# Fitting a nanobody to a T9SS sorting domain

How do you grip a surface where charged side chains lie next to greasy ones? Covering hydrocarbon is usually favorable, but covering a charge strips away its water, and that cost must be repaid. The strands and loops of this site, on a T9SS type A sorting domain-containing protein from Bacteroidota, pose both problems at once.

The target sequence, possibly one domain of the protein, is: MVKLKDKDKEEKARIDLEAVPNPTEYFTNVIVSFDYSKGTATLYDLSGRTISRTEIKGEKTIPVDLTNLPTGIYVVEIKTDTETGGVKVIKK

The starting nanobody is: QVQLQESGGGLVQAGGSLRLSCAASGSISRLGFMGWYRQAPGKEREQVAGINEFGGATYADSVKGRFTISRDNDTVYLQMNSLKPEDTAVYYCAASRSVFAYDEGEYDYWGQGTQVTVSS

Predicted structure:
Amino acid sequence: MVKLKDKDKEEKARIDLEAVPNPTEYFTNVIVSFDYSKGTATLYDLSGRTISRTEIKGEKTIPVDLTNLPTGIYVVEIKTDTETGGVKVIKK
Amino acid sequence: QVQLQESGGGLVQAGGSLRLSCAASGSISRLGFMGWYRQAPGKEREQVAGINEFGGATYADSVKGRFTISRDNDTVYLQMNSLKPEDTAVYYCAASRSVFAYDEGEYDYWGQGTQVTVSS
């Protein structure tokens, strides 16, 4: 959930990203609620190892493939020219 | 702008314990990764421990089993047990908006440091 305050006095509002489905057996869609023009979507395991990285150019729905990964907890980081956020994804 | 304030440093005998705290204040900002660095006189600053907003924690080999990092929102703690004279250093809190940070250049904010002195 995004908590909005006086934007003139804040660096950035905290954002919540969603991943659907979550948990997933195969893939998830990361839903980006803000506008941006460029960035990256990075899939990490919980220890911080980069599994995949994709350039993004304003998409609001970003598919992330976990099909060949072990059961566990993963993190998708969305880092853009406007906002940065992360979401936990559970692979079944 | 985010400001980081460390507390809990001091003088302790070898074998003792200290708990450091670091609170973030200022403008609301996502702090994806928070951690601790330390610098002893004449040495390079080194990472001690870090933890992301999802609970992923990392530790330097020299402190594994003795130090525990934990986090409550934008406050990070470092429980330091079984302290040794070689743990003597200035300890710095650091934070990044990214979910992981490995190199010093990836941290957006740094505290002023708190002295930890372990006497033998």

Numbering runs sequentially along each chain, without an antibody scheme, and the CDRs are the nanobody's binding loops. All structures and outcomes here are predicted by computer, and none has been measured. Each trial makes two swaps in the current lead, initially the starting nanobody, and is judged against it.

## 1. R97Q+F100Q

In the binder's CDR3, R97 grazes target T84, while F100 rests against target Y44, S47 and G48. What happens when both become glutamine?

Predicted affinity falls, and the lead stands. The variant has no reliable placement on the target. Losing the ring's broad, nonpolar face is a plausible cause, though the two swaps cannot be separated.

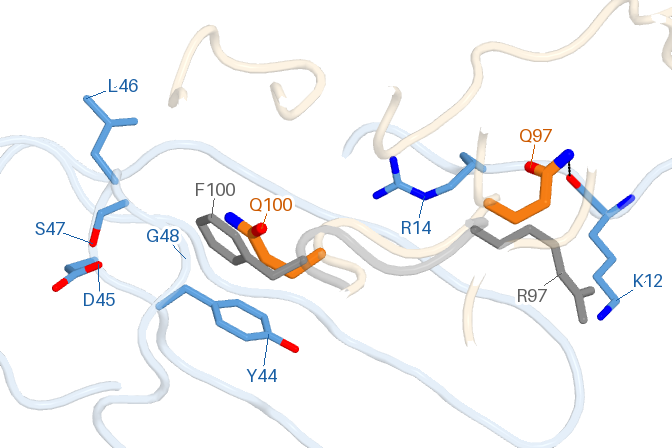
R97Q+F100Q near target K12, R14 and Y44 to G48, with old side chains gray, new ones orange and target residues blue, as in all the close-ups. In every panel, a dashed line is a polar contact in that particular model; the description keeps to bonds found in a majority of the models.

## 2. E53R+F54S

In CDR2, binder E53 forms a salt bridge with target R14, and F54 covers target V75, G86, V87 and K88. How does a reversed charge beside a smaller side chain fare?

The pair is predicted to be harmful and is dropped. The docking becomes uncertain. Arginine would probably repel target R14, and serine would leave much of the neighboring patch uncovered.

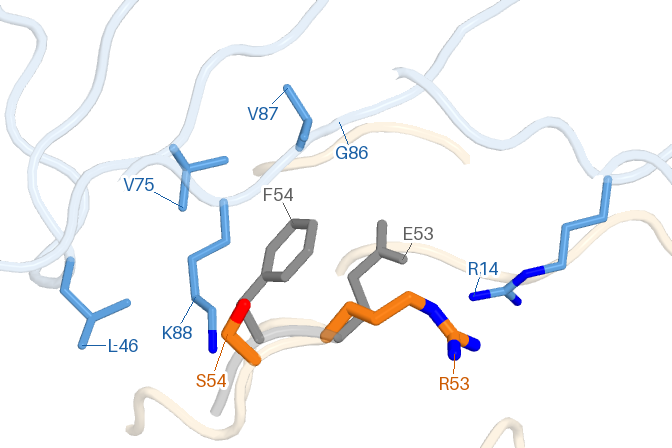
E53R+F54S laid onto the earlier pose, near target R14, V75 and K88.

## 3. T58I+Y102R

Binder T58 has no consistent partner. Y102 lies against target G48 and hydrogen-bonds to its backbone. What do isoleucine and arginine do here?

Predicted affinity rises sharply, and this variant becomes the current lead. Both new residues merely brush target S47, so the contacts do not explain the gain, and neither swap can claim it alone.

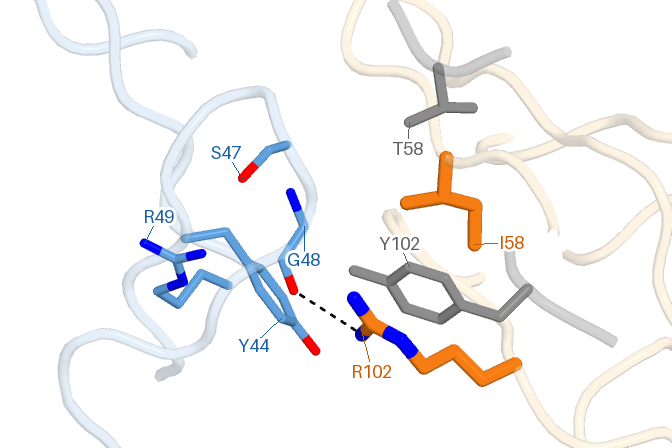
T58I+Y102R beside target Y44, S47, G48 and R49.

## 4. F54L+R102N

Binder F54 still spans the patch from target V75 to K88, and R102 lightly touches target S47. How do the shorter leucine and asparagine compare?

They are predicted to diminish binding greatly, so the lead is unchanged. No dependable pose emerges. Leucine is greasy but branched, and may fit the patch poorly; the arginine could also matter more than its slight contact suggests.

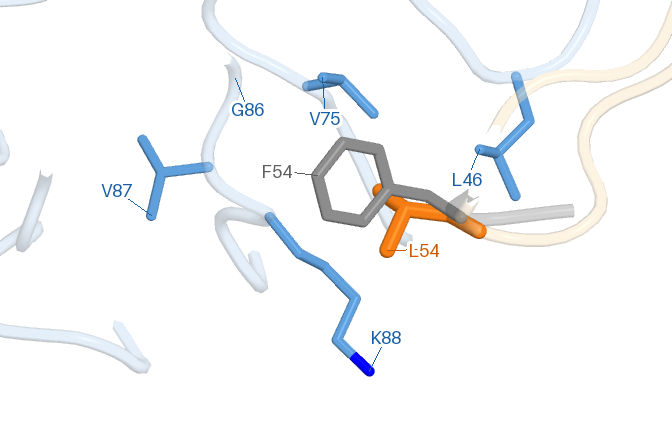
F54L laid onto the earlier pose, near target L46, V75 and G86 to K88.

## 5. R30E+S98H

Binder R30, in CDR1, now skims target A13 and D16, while S98 hydrogen-bonds to target K79. What follows from an acid at one position and a ring at the other?

The swaps are predicted to be harmless but offer no gain, and are not kept. E30 finds no lasting partner. H98 leans on target K79 and hydrogen-bonds to target T84, perhaps trading one modest interaction for another.

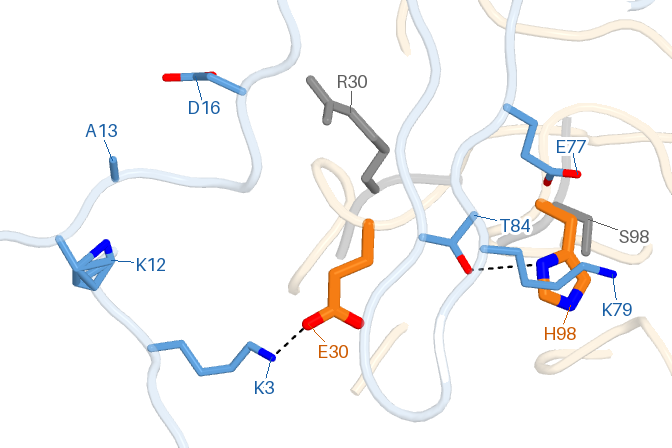
R30E+S98H with target A13, D16, E77, K79 and T84.

## 6. V99W+R102E

Binder V99 nestles among target Y44, V75 and E77, and its backbone hydrogen-bonds to E77. R102 just reaches target S47. What comes of adding bulk and flipping a charge?

Predicted affinity decreases steeply, and the lead stays. The complex cannot be modelled with confidence. Tryptophan may overfill a space suited to valine, although this is also the second large loss in which R102 is replaced.

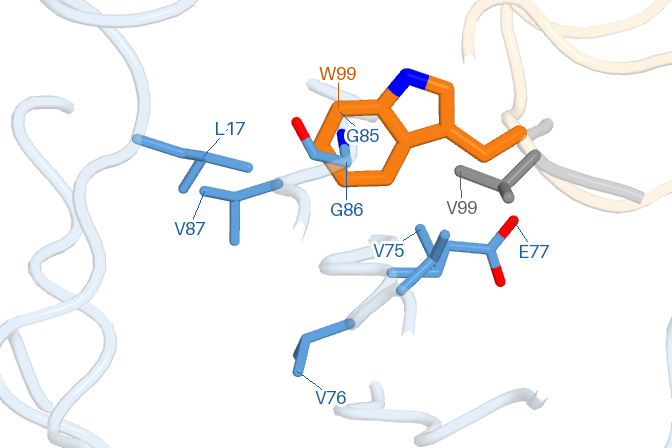
V99W laid onto the earlier pose, among target L17, V75 to E77 and G85 to V87.

## 7. I28M+F100M

Binder I28 makes glancing contact with target K12, and F100 lies across target Y44, L46, S47 and G48. How does flexible methionine serve in both places?

This pair is predicted to be very harmful and is set aside. M28 has no regular contact, and M100 reaches only target Y44 and G48. A thin chain probably covers this loop less well than a flat ring, though the change at 28 may contribute.

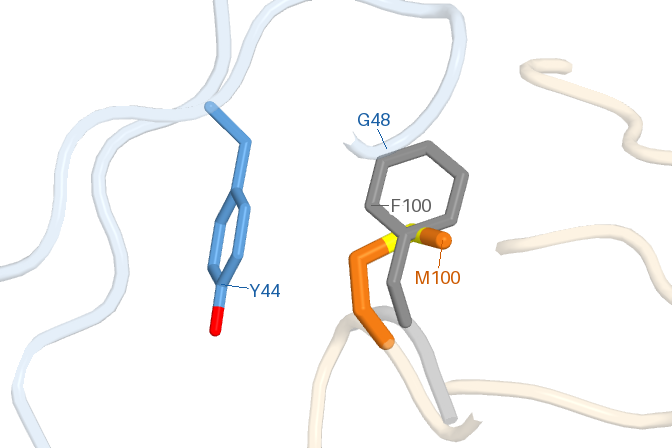
F100M beside target Y44 and G48, with the old binder laid onto the new pose.

## 8. A57D+S98D

Binder A57 shares a backbone-to-backbone hydrogen bond with target L46, and S98 bonds to target K79. What is the effect of two aspartates?

Predicted affinity falls a long way, leaving the lead in place. The binder's position becomes uncertain. An acid at 98 might pair with target K79, but target E77 is nearby too, and an acid at 57 would sit beside a greasy leucine.

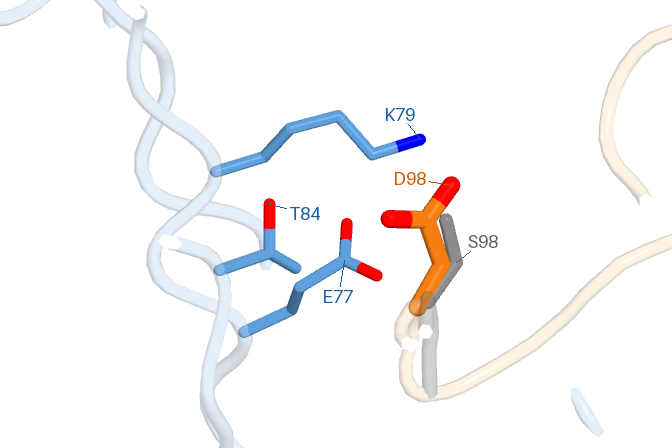
S98D laid onto the earlier pose, near target E77, K79 and T84.

## 9. F54Q+A57S

Binder F54 covers target V75 and G86 to K88, while A57 holds the backbone of target L46. What if both turn polar but uncharged?

Predicted affinity is about level, so the lead is retained. Q54 covers the same residues and adds a hydrogen bond to the backbone of target G86. S57 keeps its backbone link, and binder R102 gains a bond to the backbone of target S47. A ring seems optional at 54, perhaps because glutamine offers both reach and a polar tip.

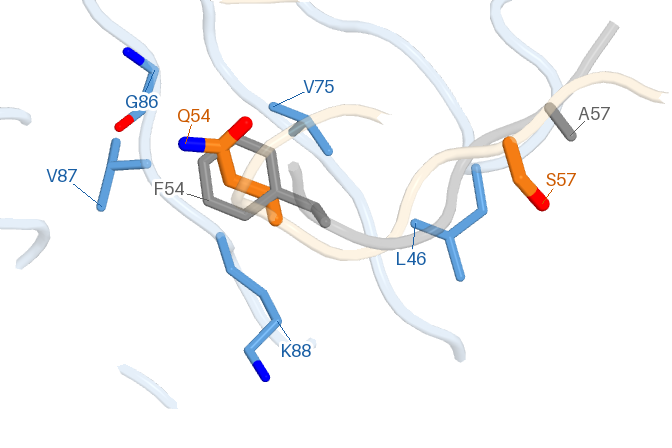
F54Q+A57S against target L46, V75 and G86 to K88.

## 10. L31R+S98L

Binder L31 has no persistent contact, and S98 still bonds to target K79. What happens when one position gains a charge and the other loses its hydroxyl?

The pair is predicted to boost binding, and both swaps enter the current lead. The pose shifts, with R31 grazing target A13 and R14 and L98 resting on target K79. Lysine's long hydrocarbon stem can suit a greasy neighbor, but the shift makes credit hard to assign.

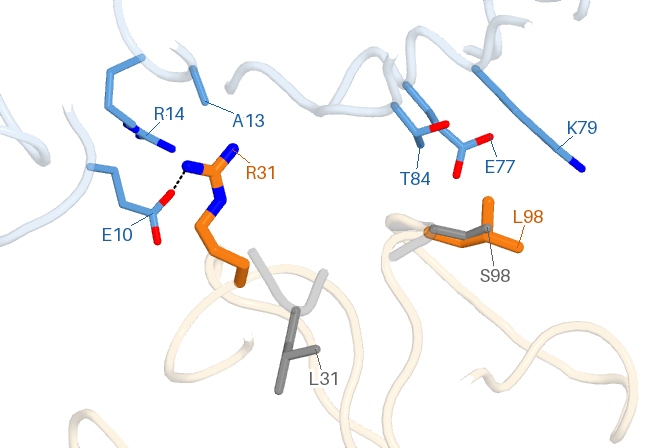
L31R+S98L with target A13, R14, E77, K79 and T84.

## 11. R31D+F100I

Binder R31 sits at the edge of target A13 and R14, and F100 spans target Y44 and L46 to G48. How do aspartate and isoleucine do instead?

Predicted affinity decreases greatly, and neither swap survives. No trustworthy pose is found. Isoleucine lacks the ring's flat face, and aspartate may be unwelcome near the acidic target D16.

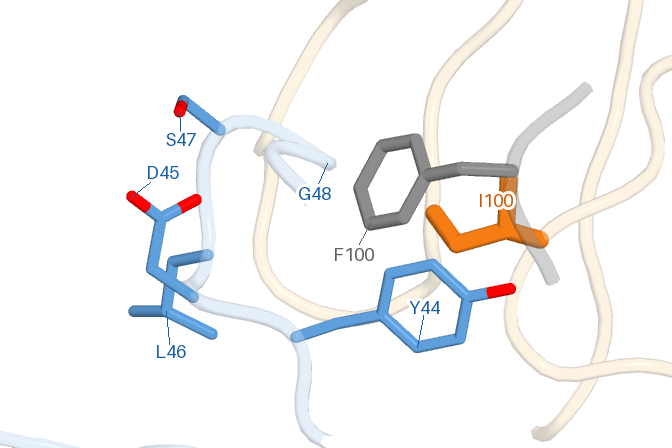
F100I beside target Y44 to G48.

## 12. E53S+F100L

Binder E53 pairs with target R14, and F100 lies on the loop around target S47. What do serine and leucine make of these positions?

They are predicted to be very harmful, so the lead holds. The docking is again unreliable. Serine cannot form the salt bridge, and leucine may cover too little of the loop. Every replacement of F100 has now accompanied a loss, though always with a second swap.

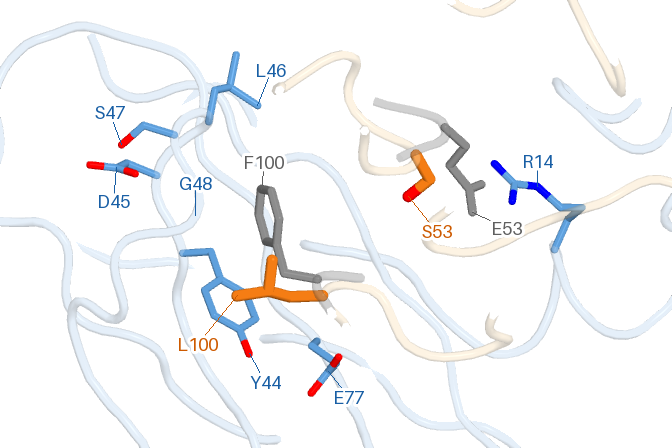
E53S+F100L laid onto the earlier pose, near target R14, Y44 to G48 and E77.

## 13. R30Q+R97I

Binder R30 by now lacks a regular partner, and R97 only skims target T84. What does removing two positive charges do?

Predicted affinity increases, making this the current lead. Q30 remains free, but I97 settles against target K12, A13, R14 and T84. The backbones of binder I97 and L98 both hydrogen-bond to target R14. Binder S27 gains a backbone bond to target E11, and R31 meets target D16, while F54 leaves target G86. Plausibly, an uncharged, greasy residue can approach target K12 and R14 where arginine was repelled, though R30Q may also help.

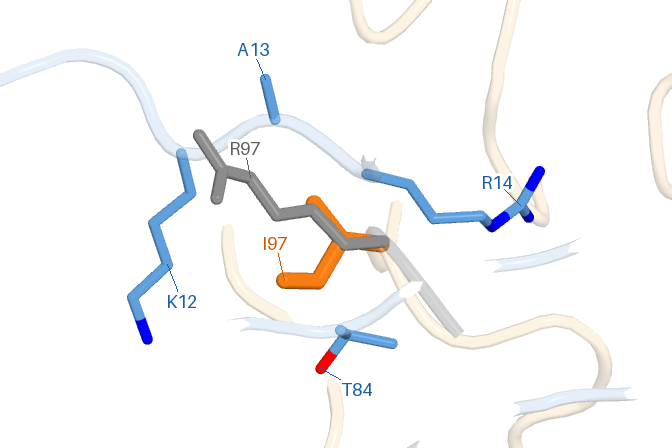
R97I among target K12, A13, R14 and T84, with the old binder laid onto the new pose.

## 14. S27W+F54L

Binder S27 hydrogen-bonds to target E11 through both backbone and side chain, and F54 rests on target V75 and K88. How do tryptophan and leucine alter things?

The pair is predicted to diminish binding severely and is discarded. W27 lies along target E11 to A13 and bonds to the backbone of K12, but the E11 bonds are gone. L54 touches target L46, V75 and K88. The added contacts apparently fail to repay the lost bonds, and leucine at 54 has now featured in two large losses.

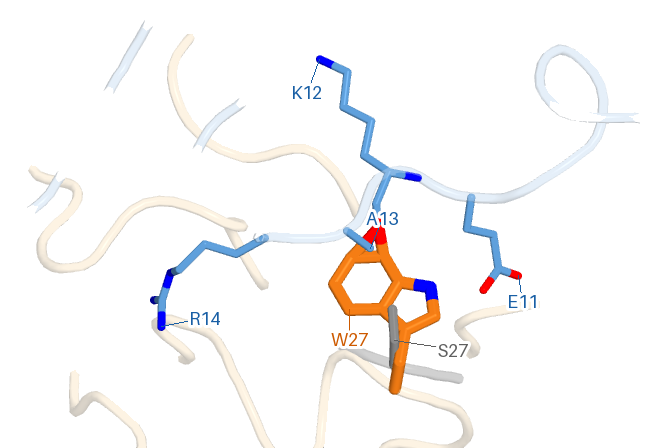
S27W alongside target E11 to R14.

## 15. G26E+R31F

Binder G26 lies just within reach of target E11. R31 rests on target R14 and D16, bonding to the backbone of the first and forming a salt bridge with the second. What do an acid and a ring bring?

Predicted affinity falls heavily, and the lead is kept. E26 puts a negative charge near target E11, and F31 only brushes target R14. Binder Q30 and E53 gain some contact, but S27 loses its bonds to target E11 and I97 its bond to target R14. Repulsion and the missing salt bridge may together unsettle this edge.

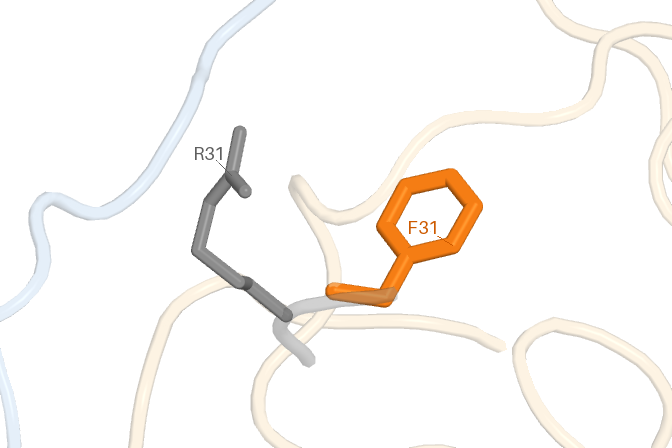
R31F with the old binder laid onto the new pose and no target residue near enough to draw.

## 16. I28A+L98I

Binder I28 grazes target E11. L98 lies against target E77 and K79, with its backbone bonded to target R14. What results from trimming one side chain and moving the other's branch?

Predicted affinity decreases markedly, so both swaps are left behind. A28 has no stable contact, and I98 keeps the backbone bond but loses touch with target E77 and K79. Binder S29 and Q30 pick up contacts, while V2 and S27 let go of target E11. Leucine's shape may matter, and I28 may help position CDR1.

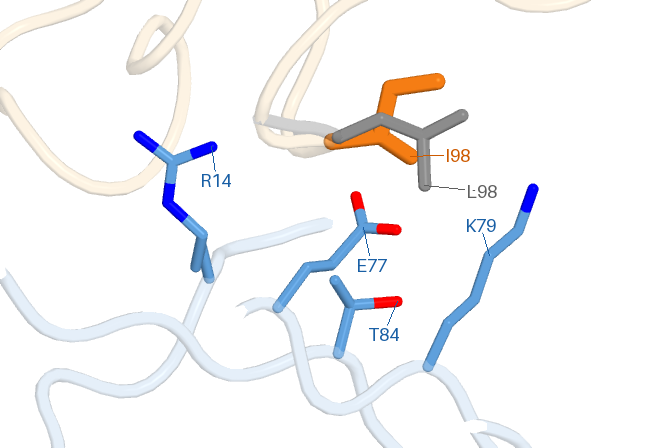
L98I near target R14, E77, K79 and T84.

## 17. G56F+A57L

Binder G56 lightly meets target L46, whose backbone bonds to that of binder A57. What happens when both small residues grow large and greasy?

The change is predicted to be strongly harmful and is not adopted. F56 reaches target D45, L46, I73 and V75, but L57 loses the backbone bond and only skims target L46 and S47. Binder F100 also loses target L46. The bulk probably holds the two backbones apart.

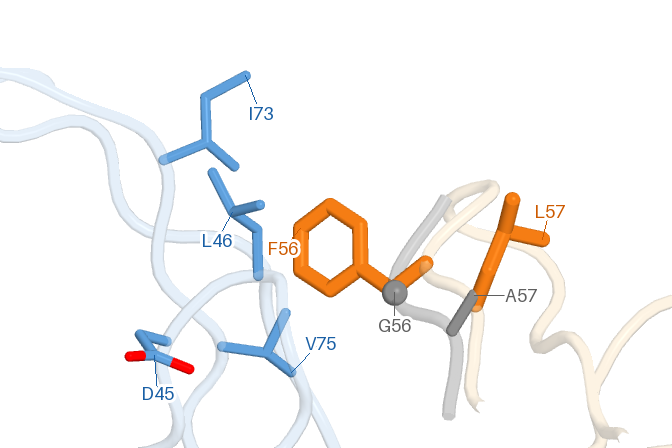
G56F+A57L beside target D45, L46, I73 and V75.

## 18. F54W+Y109W

Binder F54 rests on target V75 and K88, and Y109 hydrogen-bonds to the backbone of target K12. What do two larger rings change?

They are predicted to be harmless, with no clear benefit, so the lead remains. W54 additionally reaches target R14. W109 lies against target K9 and K12 and bonds to the backbone of K9 instead, while binder R31 loses some contact with target D16. Gains and losses may simply cancel.

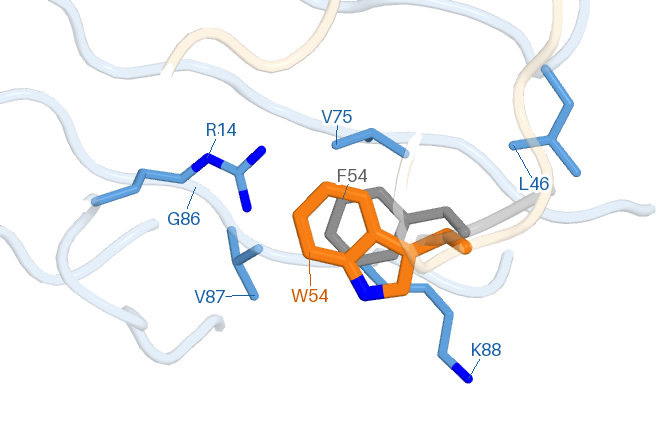
F54W with target R14, L46, V75 and G86 to K88.

## What this target wants

The best design comes from trial 13 and carries R30Q+L31R+T58I+R97I+S98L+Y102R. Its predicted affinity is far above that of the start, and its interface is modelled with confidence.

Its sequence is: QVQLQESGGGLVQAGGSLRLSCAASGSISQRGFMGWYRQAPGKEREQVAGINEFGGAIYADSVKGRFTISRDNDTVYLQMNSLKPEDTAVYYCAASILVFARDEGEYDYWGQGTQVTVSS

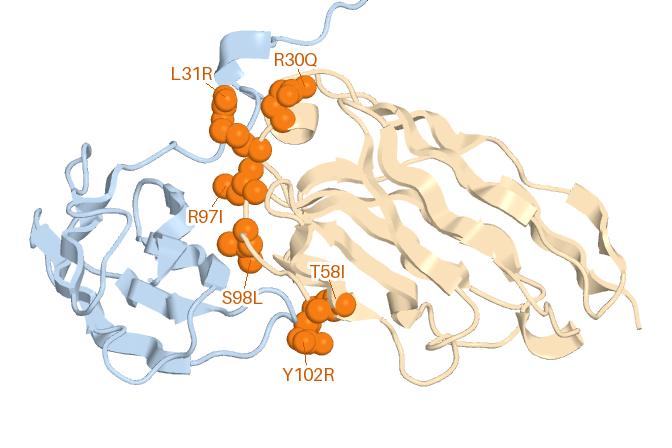
The whole final complex, with the target pale blue, the binder pale orange and side chains that differ from the start as orange spheres.

Because the swaps came in pairs, each preference is an inference. The predictions favor a greasy, closely fitted run in CDR3: I97 against target K12 to R14 and T84, L98 on target E77 and K79, a compact V99 by target Y44 and V75, and the flat ring of F100 over target Y44 and L46 to G48. Backbone hydrogen bonds to target R14 and E77 secure this run.

Around it, they favor matched polar partners: binder S27 with target E11, R31 with target D16, E53 with target R14 and D108 with target K12. Binder positions 56 and 57 do best small, preserving the backbone bond to target L46. Position 54 accepts phenylalanine, glutamine or tryptophan, and position 30 is permissive. I28, I58 and R102 are worth keeping, although their contacts say little about why.

The predictions disfavor like charges facing target E11 or R14, serine or leucine at binder position 54, bulk at 27, 56, 57 or 99, and giving up the ring at 100. Extra contact is a poor trade when it costs well-placed hydrogen bonds.